The target, a bacterial polymerase nucleotidyl transferase domain-containing protein: MPVRSLNSSVLKWPDEKSVVNSLKEWVEEIAKSQRDIKKVGYFGSYSRGDWGVGSDLDVIIVMKNTAIPFDKRSEKWDLSKIPVPVDLLIYTEDEIEKMKNSNAKFYKIVEEEIKWIYP

The starting binder, a nanobody (VHH): QVQLQESGGGLVQAGGSLRLSCAASGSISSRYVMGWYRQAPGKEREFVAGITDEDIADYADSVKGRFTISRDNAKNTVYLQMNSLKPEDTAVYYCAVGKLLAFLALGIGSPGSLYWGQGTQVTVSS

A model of the two together, with the target as the first chain:
């Protein structure tokens, strides 16, 4: 992943502000052509504040609907503008409701961890 | 790079008990959920129970009060105590490890965010 020059005395991993700003910019670009996107957020170590060298940005996208099978949804997205690896999970609104009803305790933990940055 | 080994399955009469174990080899993040899914013939794989590294557990409604999940973080091992077993509990039980949100998604076909065991058969005869 990108680091400062090899002449630097300190190697750094991108911080939360940096990766979130990149995510916001990315979402603004894709939302112009992807009208079914309802919400975008991040979770995991960047949301908790315990990220470090090698951390992924965990991203959730909630769509109105999609015909694409769950296991194929993440393959078409170009996330190269985001300065860390991205673990992308894409759900529909109906799928989110199913999670709420089936696993209320776990869903509540997830809901409290996700930081929504779109719309 | 996580391998999961289940044990403890078998044949039991209705009303009986079994205890499943799943040991993980490899590195597991402290923020990973460990848990159990099951798949009966002709049905989709469904969530049974999961437990966070802070011992927060969740259960499917069909097993609440009968099943208890626990974990030993030092040994990277999760256990499922199954009491008051019913014929409808018959399934292959799969150990799973992964991030919490990926754990929630399996009922909608989440494919590759979890590490899976090979499964252990539980058969409850009436």
């Amino acid at each position: 992943m990108p680091v400062r020059s090899l002449n630097s005395s300190v190697l750094k991993w991108p911080d939360e502000k940096s990766v979130v700003n990149s995510l916001k910019e990315w979402v603004e670009e894709i939302a112009k052509s992807q009208r079914d996107i309802k919400k975008v957020g991040y979770f995991g170590s960047y949301s908790r504040g315990d990220w470090g060298v090698g951390s992924d940005l965990d991203v959730i996208i909630v769509m109105k609907n999609t015909a694409i099978p769950f296991d194929k949804r993440s393959e078409k997205w170009d996330l190269s503008k985001i300065p860390v690896p991205v673990d992308l999970l894409i759900y529909t609104e109906d799928e989110i409701e199913k999670m709420k009803n089936s696993n209320a305790k776990f869903y509540k933990i997830v809901e409290e961890e996700i930081k929504w940055i779109y719309p | 790079q996580v391998q999961l080994q289940e044990s403890g399955g078998g044949l039991v009469q209705a009303g009986g008990s079994l205890r499943l174990s799943c040991a993980a080899s490899g590195s597991i993040s402290s923020r990973y959920v460990m848990g159990w899914y099951r798949q009966a013939p002709g049905k989709e794989r469904e969530f049974v129970a999961g437990i966070t590294d802070e011992d927060i557990a969740d259960y499917a409604d069909s097993v609440k009060g009968r099943f208890t999940i626990s974990r030993d973080n030092a040994k990277n091992t999760v256990y499922l105590q199954m009491n008051s077993l019913k014929p409808e509990d018959t399934a292959v039980y799969y150990c799973a490890v992964g991030k919490l949100l990926a754990f929630l998604a399996l009922g909608i076909g989440s494919p590759g965010s979890l590490y899976w065991g090979q499964g252990t058969q539980v058969t409850v005869s009436s």

The site combined a helical surface bearing the target's M99, F106, I109 and V110 with strand residues I60, L89 and Y91. The binder's CDR3 covered this largely hydrophobic patch and reached the target's acidic D58 and D87, while CDR2 lay beside the target's K105 and F106. Numbering is sequential along each chain, without an antibody scheme.

All structures and binding outcomes here were computed, not measured. Each mutant was made from, and compared with, the best design so far, called the template.

## Mutant 1: I108V

The binder's I108, in CDR3, rested against the target's F70, Y91 and E95. I108V likely left complex formation about the same. Valine reached the same residues, suggesting that the lost methyl group mattered little. The template was kept.

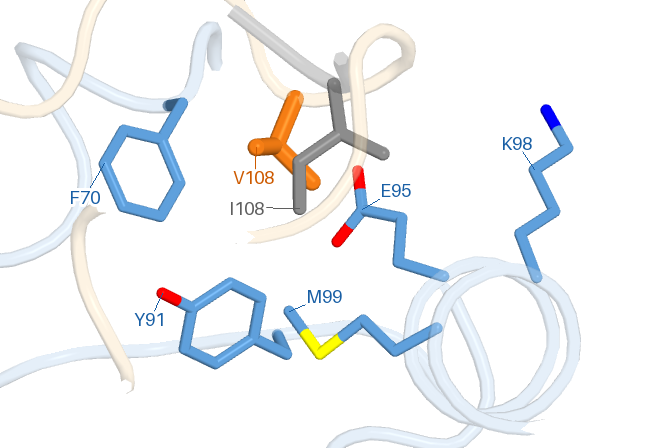
I108V beside the target's F70, Y91 and E95, with the old side chain gray, the new one orange and target residues blue. Here and below, any dashes link polar atoms that lie close in one sampled model; a bond that most other predictions lack is treated as absent in the text.

## Mutant 2: G50Y/L101W

The binder's G50, in CDR2, grazed the target's F106. Its L101, in CDR3, sat among the target's F43, I60, L89, Y91 and V110. Compared with the template, G50Y/L101W was predicted to reduce affinity sharply, and was dropped. No reliable pose emerged. Adding two large rings may have crowded the interface, but neither could be blamed individually.

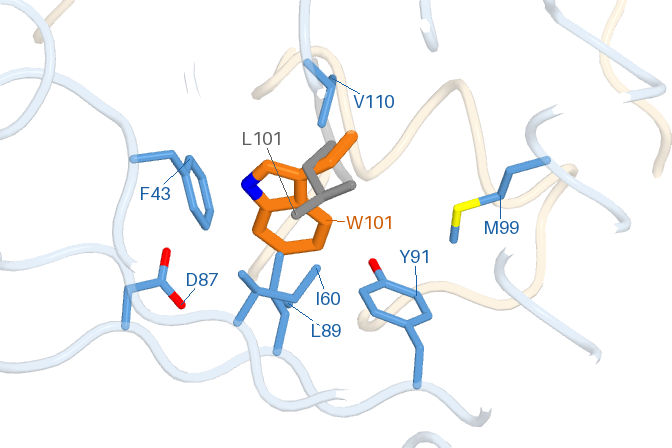
L101W laid onto the earlier design's pose, among the target's F43, I60, L89 and Y91.

## Mutant 3: L104P

The binder's L104, in CDR3, touched the target's M99, N103, F106, Y107 and V110. The predicted verdict on L104P was no real change, so the template stayed. Proline retained only F106, and the binder's L101 lost the target's F43 and L89. Contacts gained elsewhere may have compensated, but the tolerance was not clearly explained.

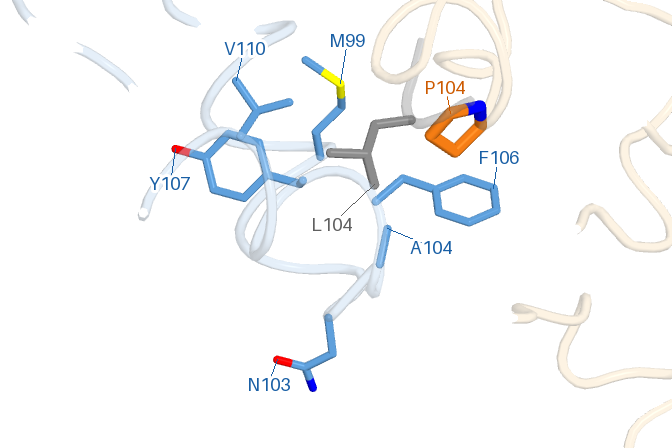
L104P near the target's M99, N103, F106, Y107 and V110.

## Mutant 4: D58V/K99N

The binder's D58, in CDR2, hydrogen-bonded to the backbone of the target's K105 and F106. Its K99, in CDR3, formed salt bridges with the target's D58 and D87. According to the prediction, D58V/K99N made the binder worse at holding the target, and it was discarded. The pose was uncertain. Valine's side chain cannot hydrogen-bond and asparagine is uncharged, so either change could have cost a polar anchor.

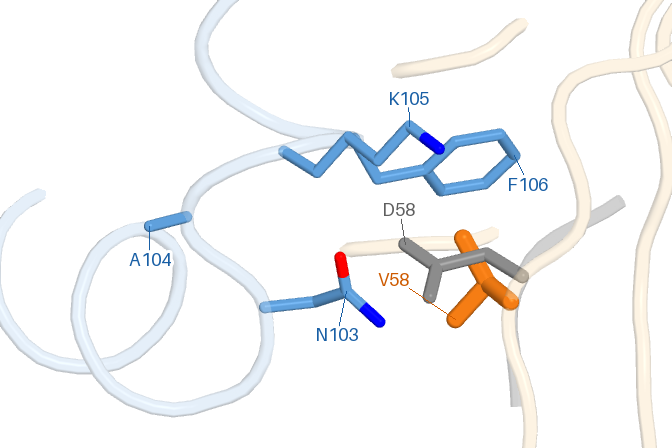
D58V beside the target's N103, K105 and F106.

## Mutant 5: A57S/L100I

The binder's A57, in CDR2, made a backbone hydrogen bond to the target's K105, and its L100, in CDR3, lay against the target's F106, I109 and V110. When A57S/L100I was introduced, modelled binding was essentially unchanged. Both positions kept their partners, plausibly because a backbone bond needs no particular side chain and isoleucine is as hydrophobic as leucine. Neither change was retained.

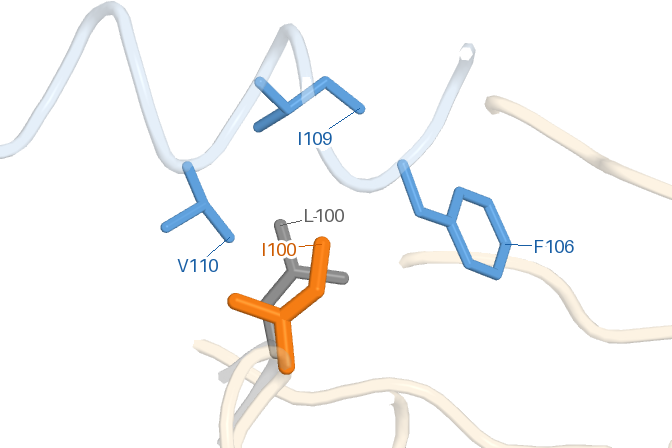
L100I against the target's F106, I109 and V110.

## Mutant 6: G107S

The binder's G107, in CDR3, only brushed the target's K98. In the prediction, the G107S mutant looked like a better binder, and it became the template. Serine lightly touched the target's K98, M99 and S102, and the neighboring binder I108 gained K98 and M99, although the binder's K99 lost its bridge to the target's D87. Serine is less flexible than glycine and may have steadied the loop against the helix.

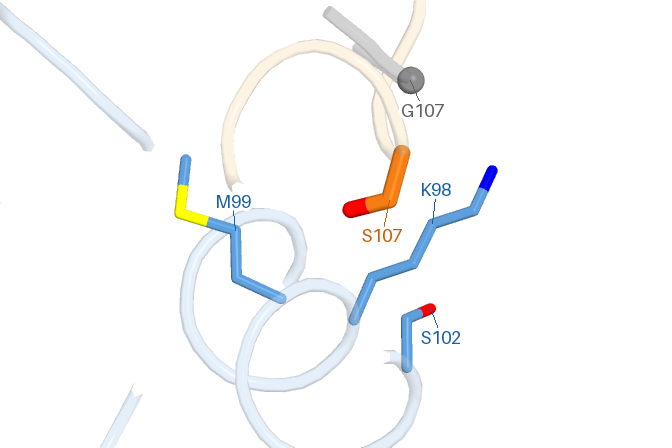
G107S beside the target's K98, M99 and S102.

## Mutant 7: I51V/S107G

The binder's I51, in CDR2, skimmed the target's F106, while its S107 lay at the edge of the target's K98, M99 and S102. I51V/S107G likely disfavored complex formation and was set aside. Valine kept its marginal contact, but glycine made no stable one, and the binder's I108 lost the target's M99. Since this undid G107S, the glycine was the likelier cause.

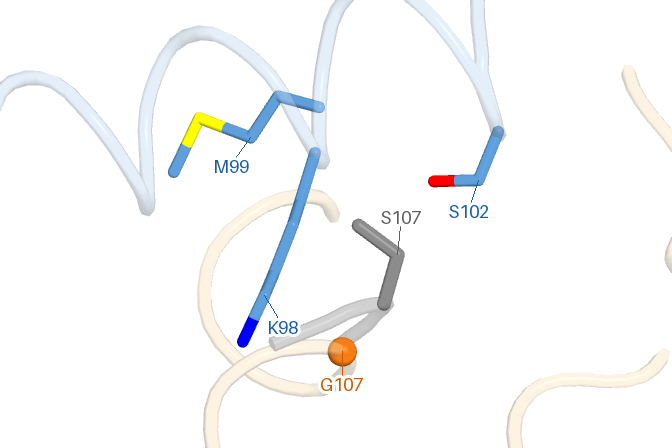
S107G near the target's K98, M99 and S102.

## Mutant 8: D58S/I108E

In the template, the binder's D58 leaned on the target's K105 and F106, and its I108 on the target's Y91, E95, K98 and M99. D58S/I108E was predicted to lower affinity and was not kept. Serine hydrogen-bonded to the target's N103 but lost K105, and glutamate retained only K98. An acid probably suited the partly hydrophobic surface near the target's E95 poorly, though the serine may also have contributed.

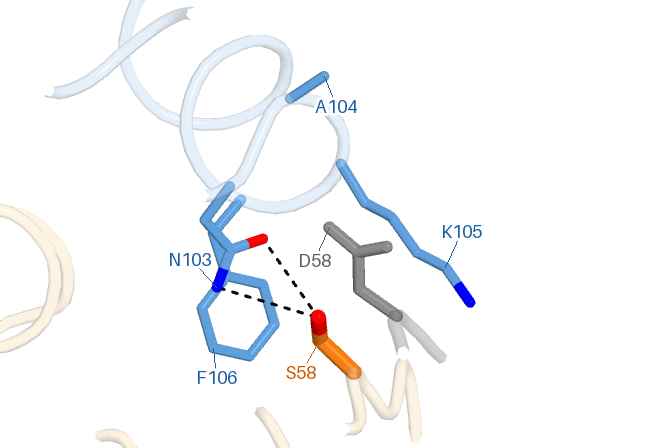
D58S beside the target's N103, K105 and F106.

## Mutant 9: L104I/I108P

The binder's L104 spanned the target's M99, N103, F106, Y107 and V110, and its I108 covered the target's Y91, E95, K98 and M99. L104I/I108P came out as a predicted regression, leaving the template in place. The pose shifted, isoleucine lost Y107 and V110, and proline had no lasting contact. Proline's constrained backbone may have reshaped the loop, but its effect was not isolated.

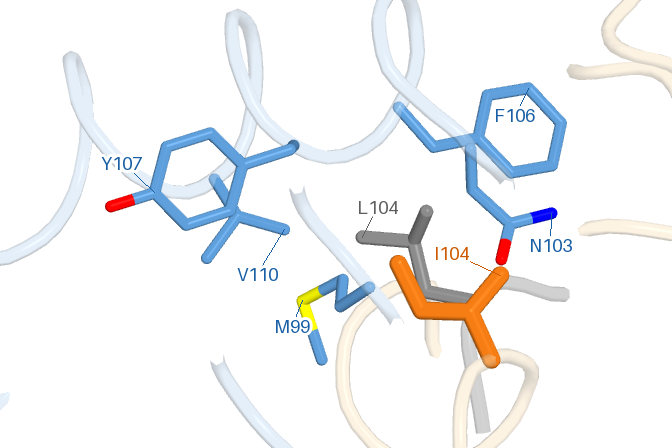
L104I near the target's M99, F106, Y107 and V110.

## Mutant 10: L104T/S107G

The binder's L104 lay between the target's M99 and F106, with its S107 just touching the target's K98, M99 and S102. According to the prediction, L104T/S107G left the binder far worse at holding the target, and it was dropped. No dependable pose was found. A hydroxyl on a hydrophobic surface may have compounded the loss of the serine.

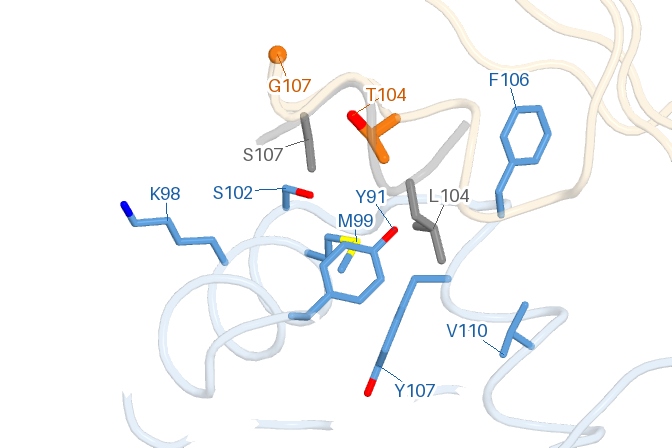
L104T/S107G near the target's K98, M99, F106 and Y107.

## Mutant 11: I108F/S110G

The binder's I108 contacted the target's Y91, E95, K98 and M99, and its S110, also in CDR3, rested on the target's F70. When I108F/S110G was introduced, predicted binding weakened, so the template stood. Phenylalanine kept isoleucine's partners, but glycine scarcely reached F70, and the binder's L104 lost the target's Y107 and V110. Either the bulkier ring or a looser backbone could have unsettled the loop.

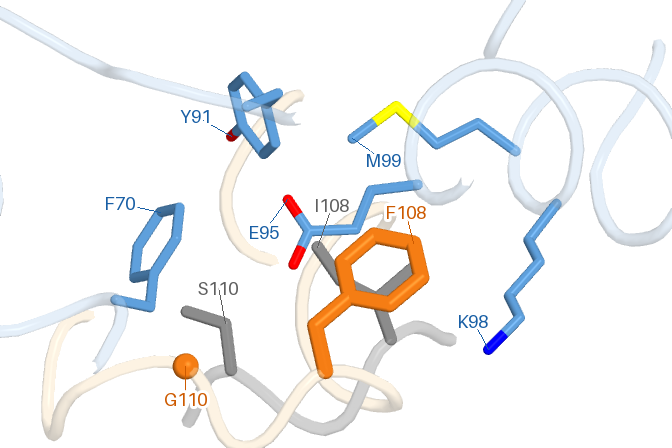
I108F/S110G beside the target's F70, Y91, E95, K98 and M99.

## Mutant 12: D58E/I108L

The binder's D58 adjoined the target's K105 and F106, and its I108 the target's Y91, E95, K98 and M99. The D58E/I108L mutant looked like a worse binder in the prediction and was discarded. Glutamate gained hydrogen bonds to the backbone of the target's A104, K105 and F106, whereas leucine touched only the target's F70 and E95. The lost packing may have outweighed the new bonds, or the longer acid may itself have fitted poorly.

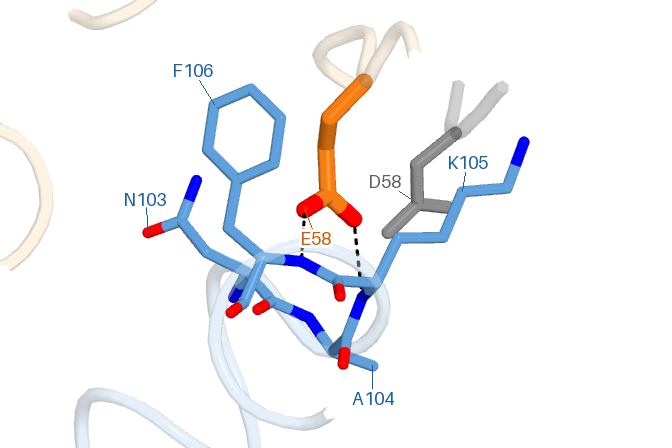
D58E beside the target's N103, A104, K105 and F106.

## Mutant 13: S30Q/L100H

The binder's S30, in CDR1, had no consistent partner, while its L100 sat against the target's F106, I109 and V110. S30Q/L100H likely disfavored complex formation strongly and was not retained. The pose could not be trusted. Histidine was the more plausible cause, since it put a polar ring where leucine and isoleucine had both met hydrophobic side chains.

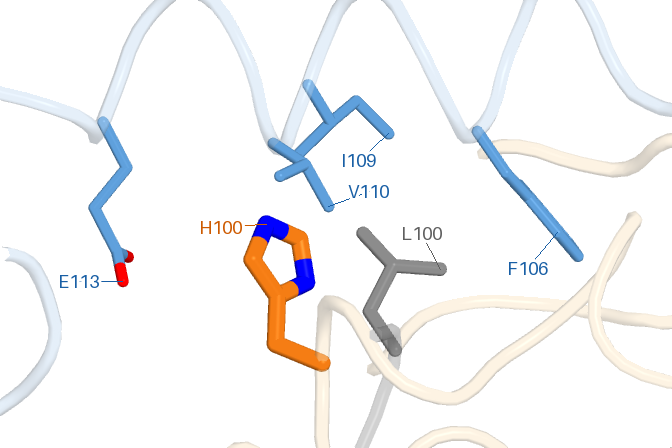
L100H laid onto the earlier design's pose, near the target's F106, I109, V110 and E113.

## Mutant 14: G50L/L104V

The binder's G50 hardly reached the target's F106, and its L104 touched the target's M99, N103, F106, Y107 and V110. Compared with the template, G50L/L104V was predicted to enhance affinity, and it became the new template. Leucine packed against F106, while valine kept all the old partners except V110. Salt bridges also formed from the binder's R31 to the target's D50 and from the binder's K99 to the target's D87. Filling the space beside F106 plausibly helped, although neither change was tested alone.

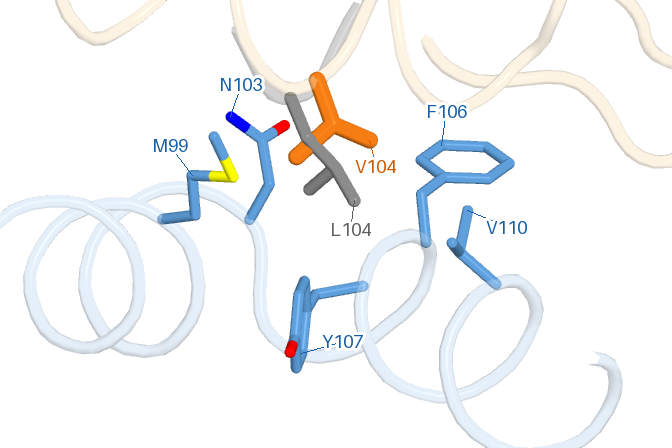
L104V among the target's M99, N103, F106, Y107 and V110.

## Mutant 15: D58N

The binder's D58 now rested only on the target's F106. The predicted result for D58N was a step back, so aspartate stayed. Asparagine made the same contact, leaving the loss unexplained by contacts. Because the two are similar in shape, the negative charge may have mattered, perhaps through longer-range attraction to the target's K105.

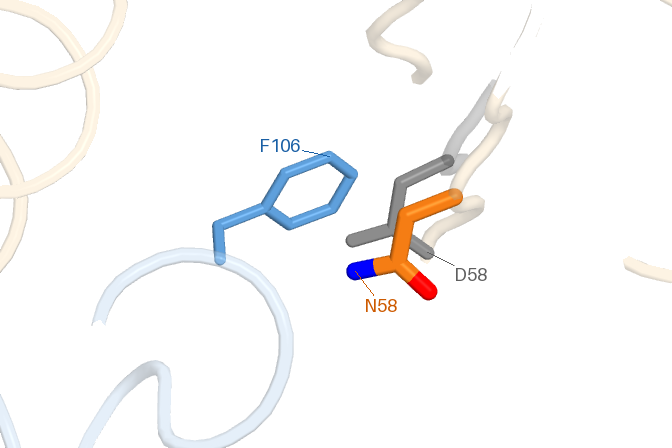
D58N beside the target's F106.

## Mutant 16: L101W

The binder's L101 was surrounded by the target's F43, L89, Y91 and V110. According to the prediction, L101W made the binder no better or worse at holding the target, and the template was kept. Tryptophan additionally reached the target's I60, M99, Y107 and I114, so more contact did not ensure a gain. Its tolerance here pointed to G50Y, or the combination, as the trouble in mutant 2, though the templates differed.

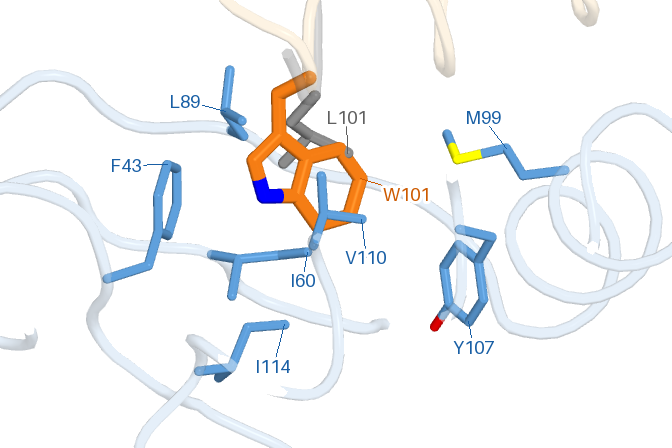
L101W among the target's F43, I60, L89, M99, Y107, V110 and I114.

## Mutant 17: R31N/K99N

The binder's R31, in CDR1, formed a salt bridge with the target's D50 but lay close to the like-charged target R48. The binder's K99 bridged to the target's D58 and D87. When R31N/K99N was introduced, modelled binding weakened, and both changes were dropped. N31 hydrogen-bonded to the target's R48 and D50, and N99 to the target's D87. Neutral hydrogen bonds apparently did not replace the salt bridges, even with the repulsion relieved.

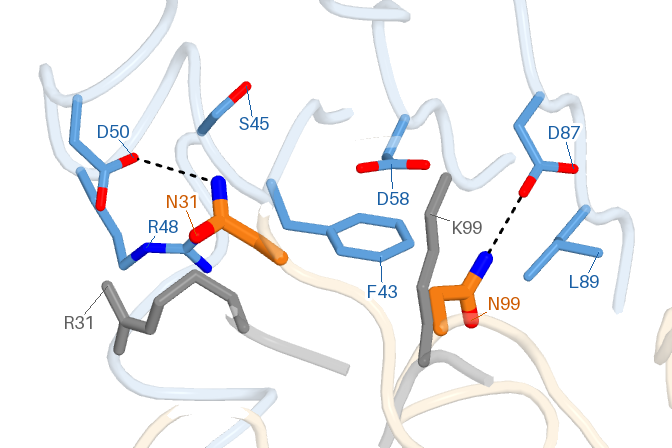
R31N/K99N near the target's R48, D50, D58 and D87.

## Mutant 18: L101F/V104L

The binder's L101 touched the target's F43, L89, Y91 and V110, and its V104 the target's M99, N103, F106 and Y107. The L101F/V104L mutant looked like a better binder in the prediction and was adopted. Phenylalanine added the target's I60 and M99, leucine exchanged N103 for V110, and the binder's S110 gained a hydrogen bond to the target's Y91. The ring may have filled the pocket more snugly than leucine or tryptophan, but the credit belonged to the pair.

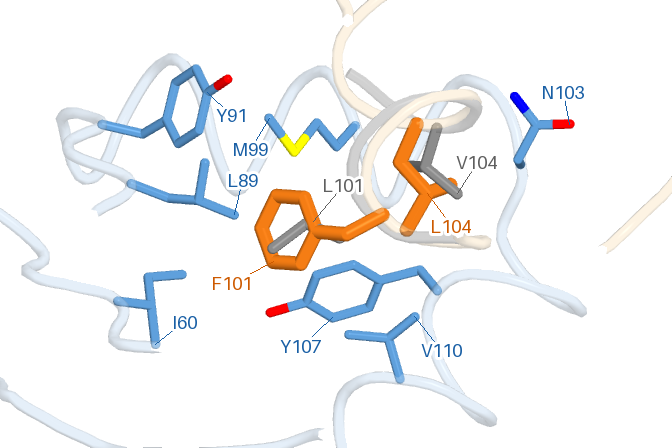
L101F/V104L among the target's I60, L89, Y91, M99, Y107 and V110.

## What the predictions favored

Mutant 18 was the best design overall. It differed from the start by G50L/L101F/G107S and was predicted to bind far better, with a confidently modelled interface.

Its sequence: QVQLQESGGGLVQAGGSLRLSCAASGSISSRYVMGWYRQAPGKEREFVALITDEDIADYADSVKGRFTISRDNAKNTVYLQMNSLKPEDTAVYYCAVGKLFAFLALSIGSPGSLYWGQGTQVTVSS

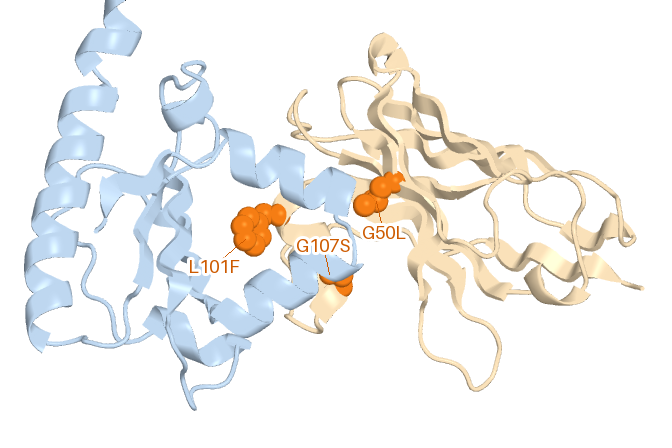
The final complex, with the target pale blue, the binder pale orange and the side chains that differ from the start as orange spheres.

The predictions favored a hydrophobic core supplied mainly by CDR3. The binder needed leucine or isoleucine at 100, against the target's F106, I109 and V110. At binder position 101, the best design placed phenylalanine among the target's F43, I60, L89 and Y91. Binder position 104 accepted leucine, valine and even proline, while 108 did best with isoleucine or valine. Leucine at binder position 50 added packing against the target's F106.

Around that core, the predictions favored the binder's S107 over glycine and its D58 over asparagine. They also supported keeping the binder's R31 and K99 opposite the target's acids, and its S110 beside the target's F70 and Y91.

The changes to avoid, with the caveat that each was tested with a partner, were polar side chains at binder positions 100, 104 and 108, proline at 108, tyrosine at 50, and loss of the positive charge at 99.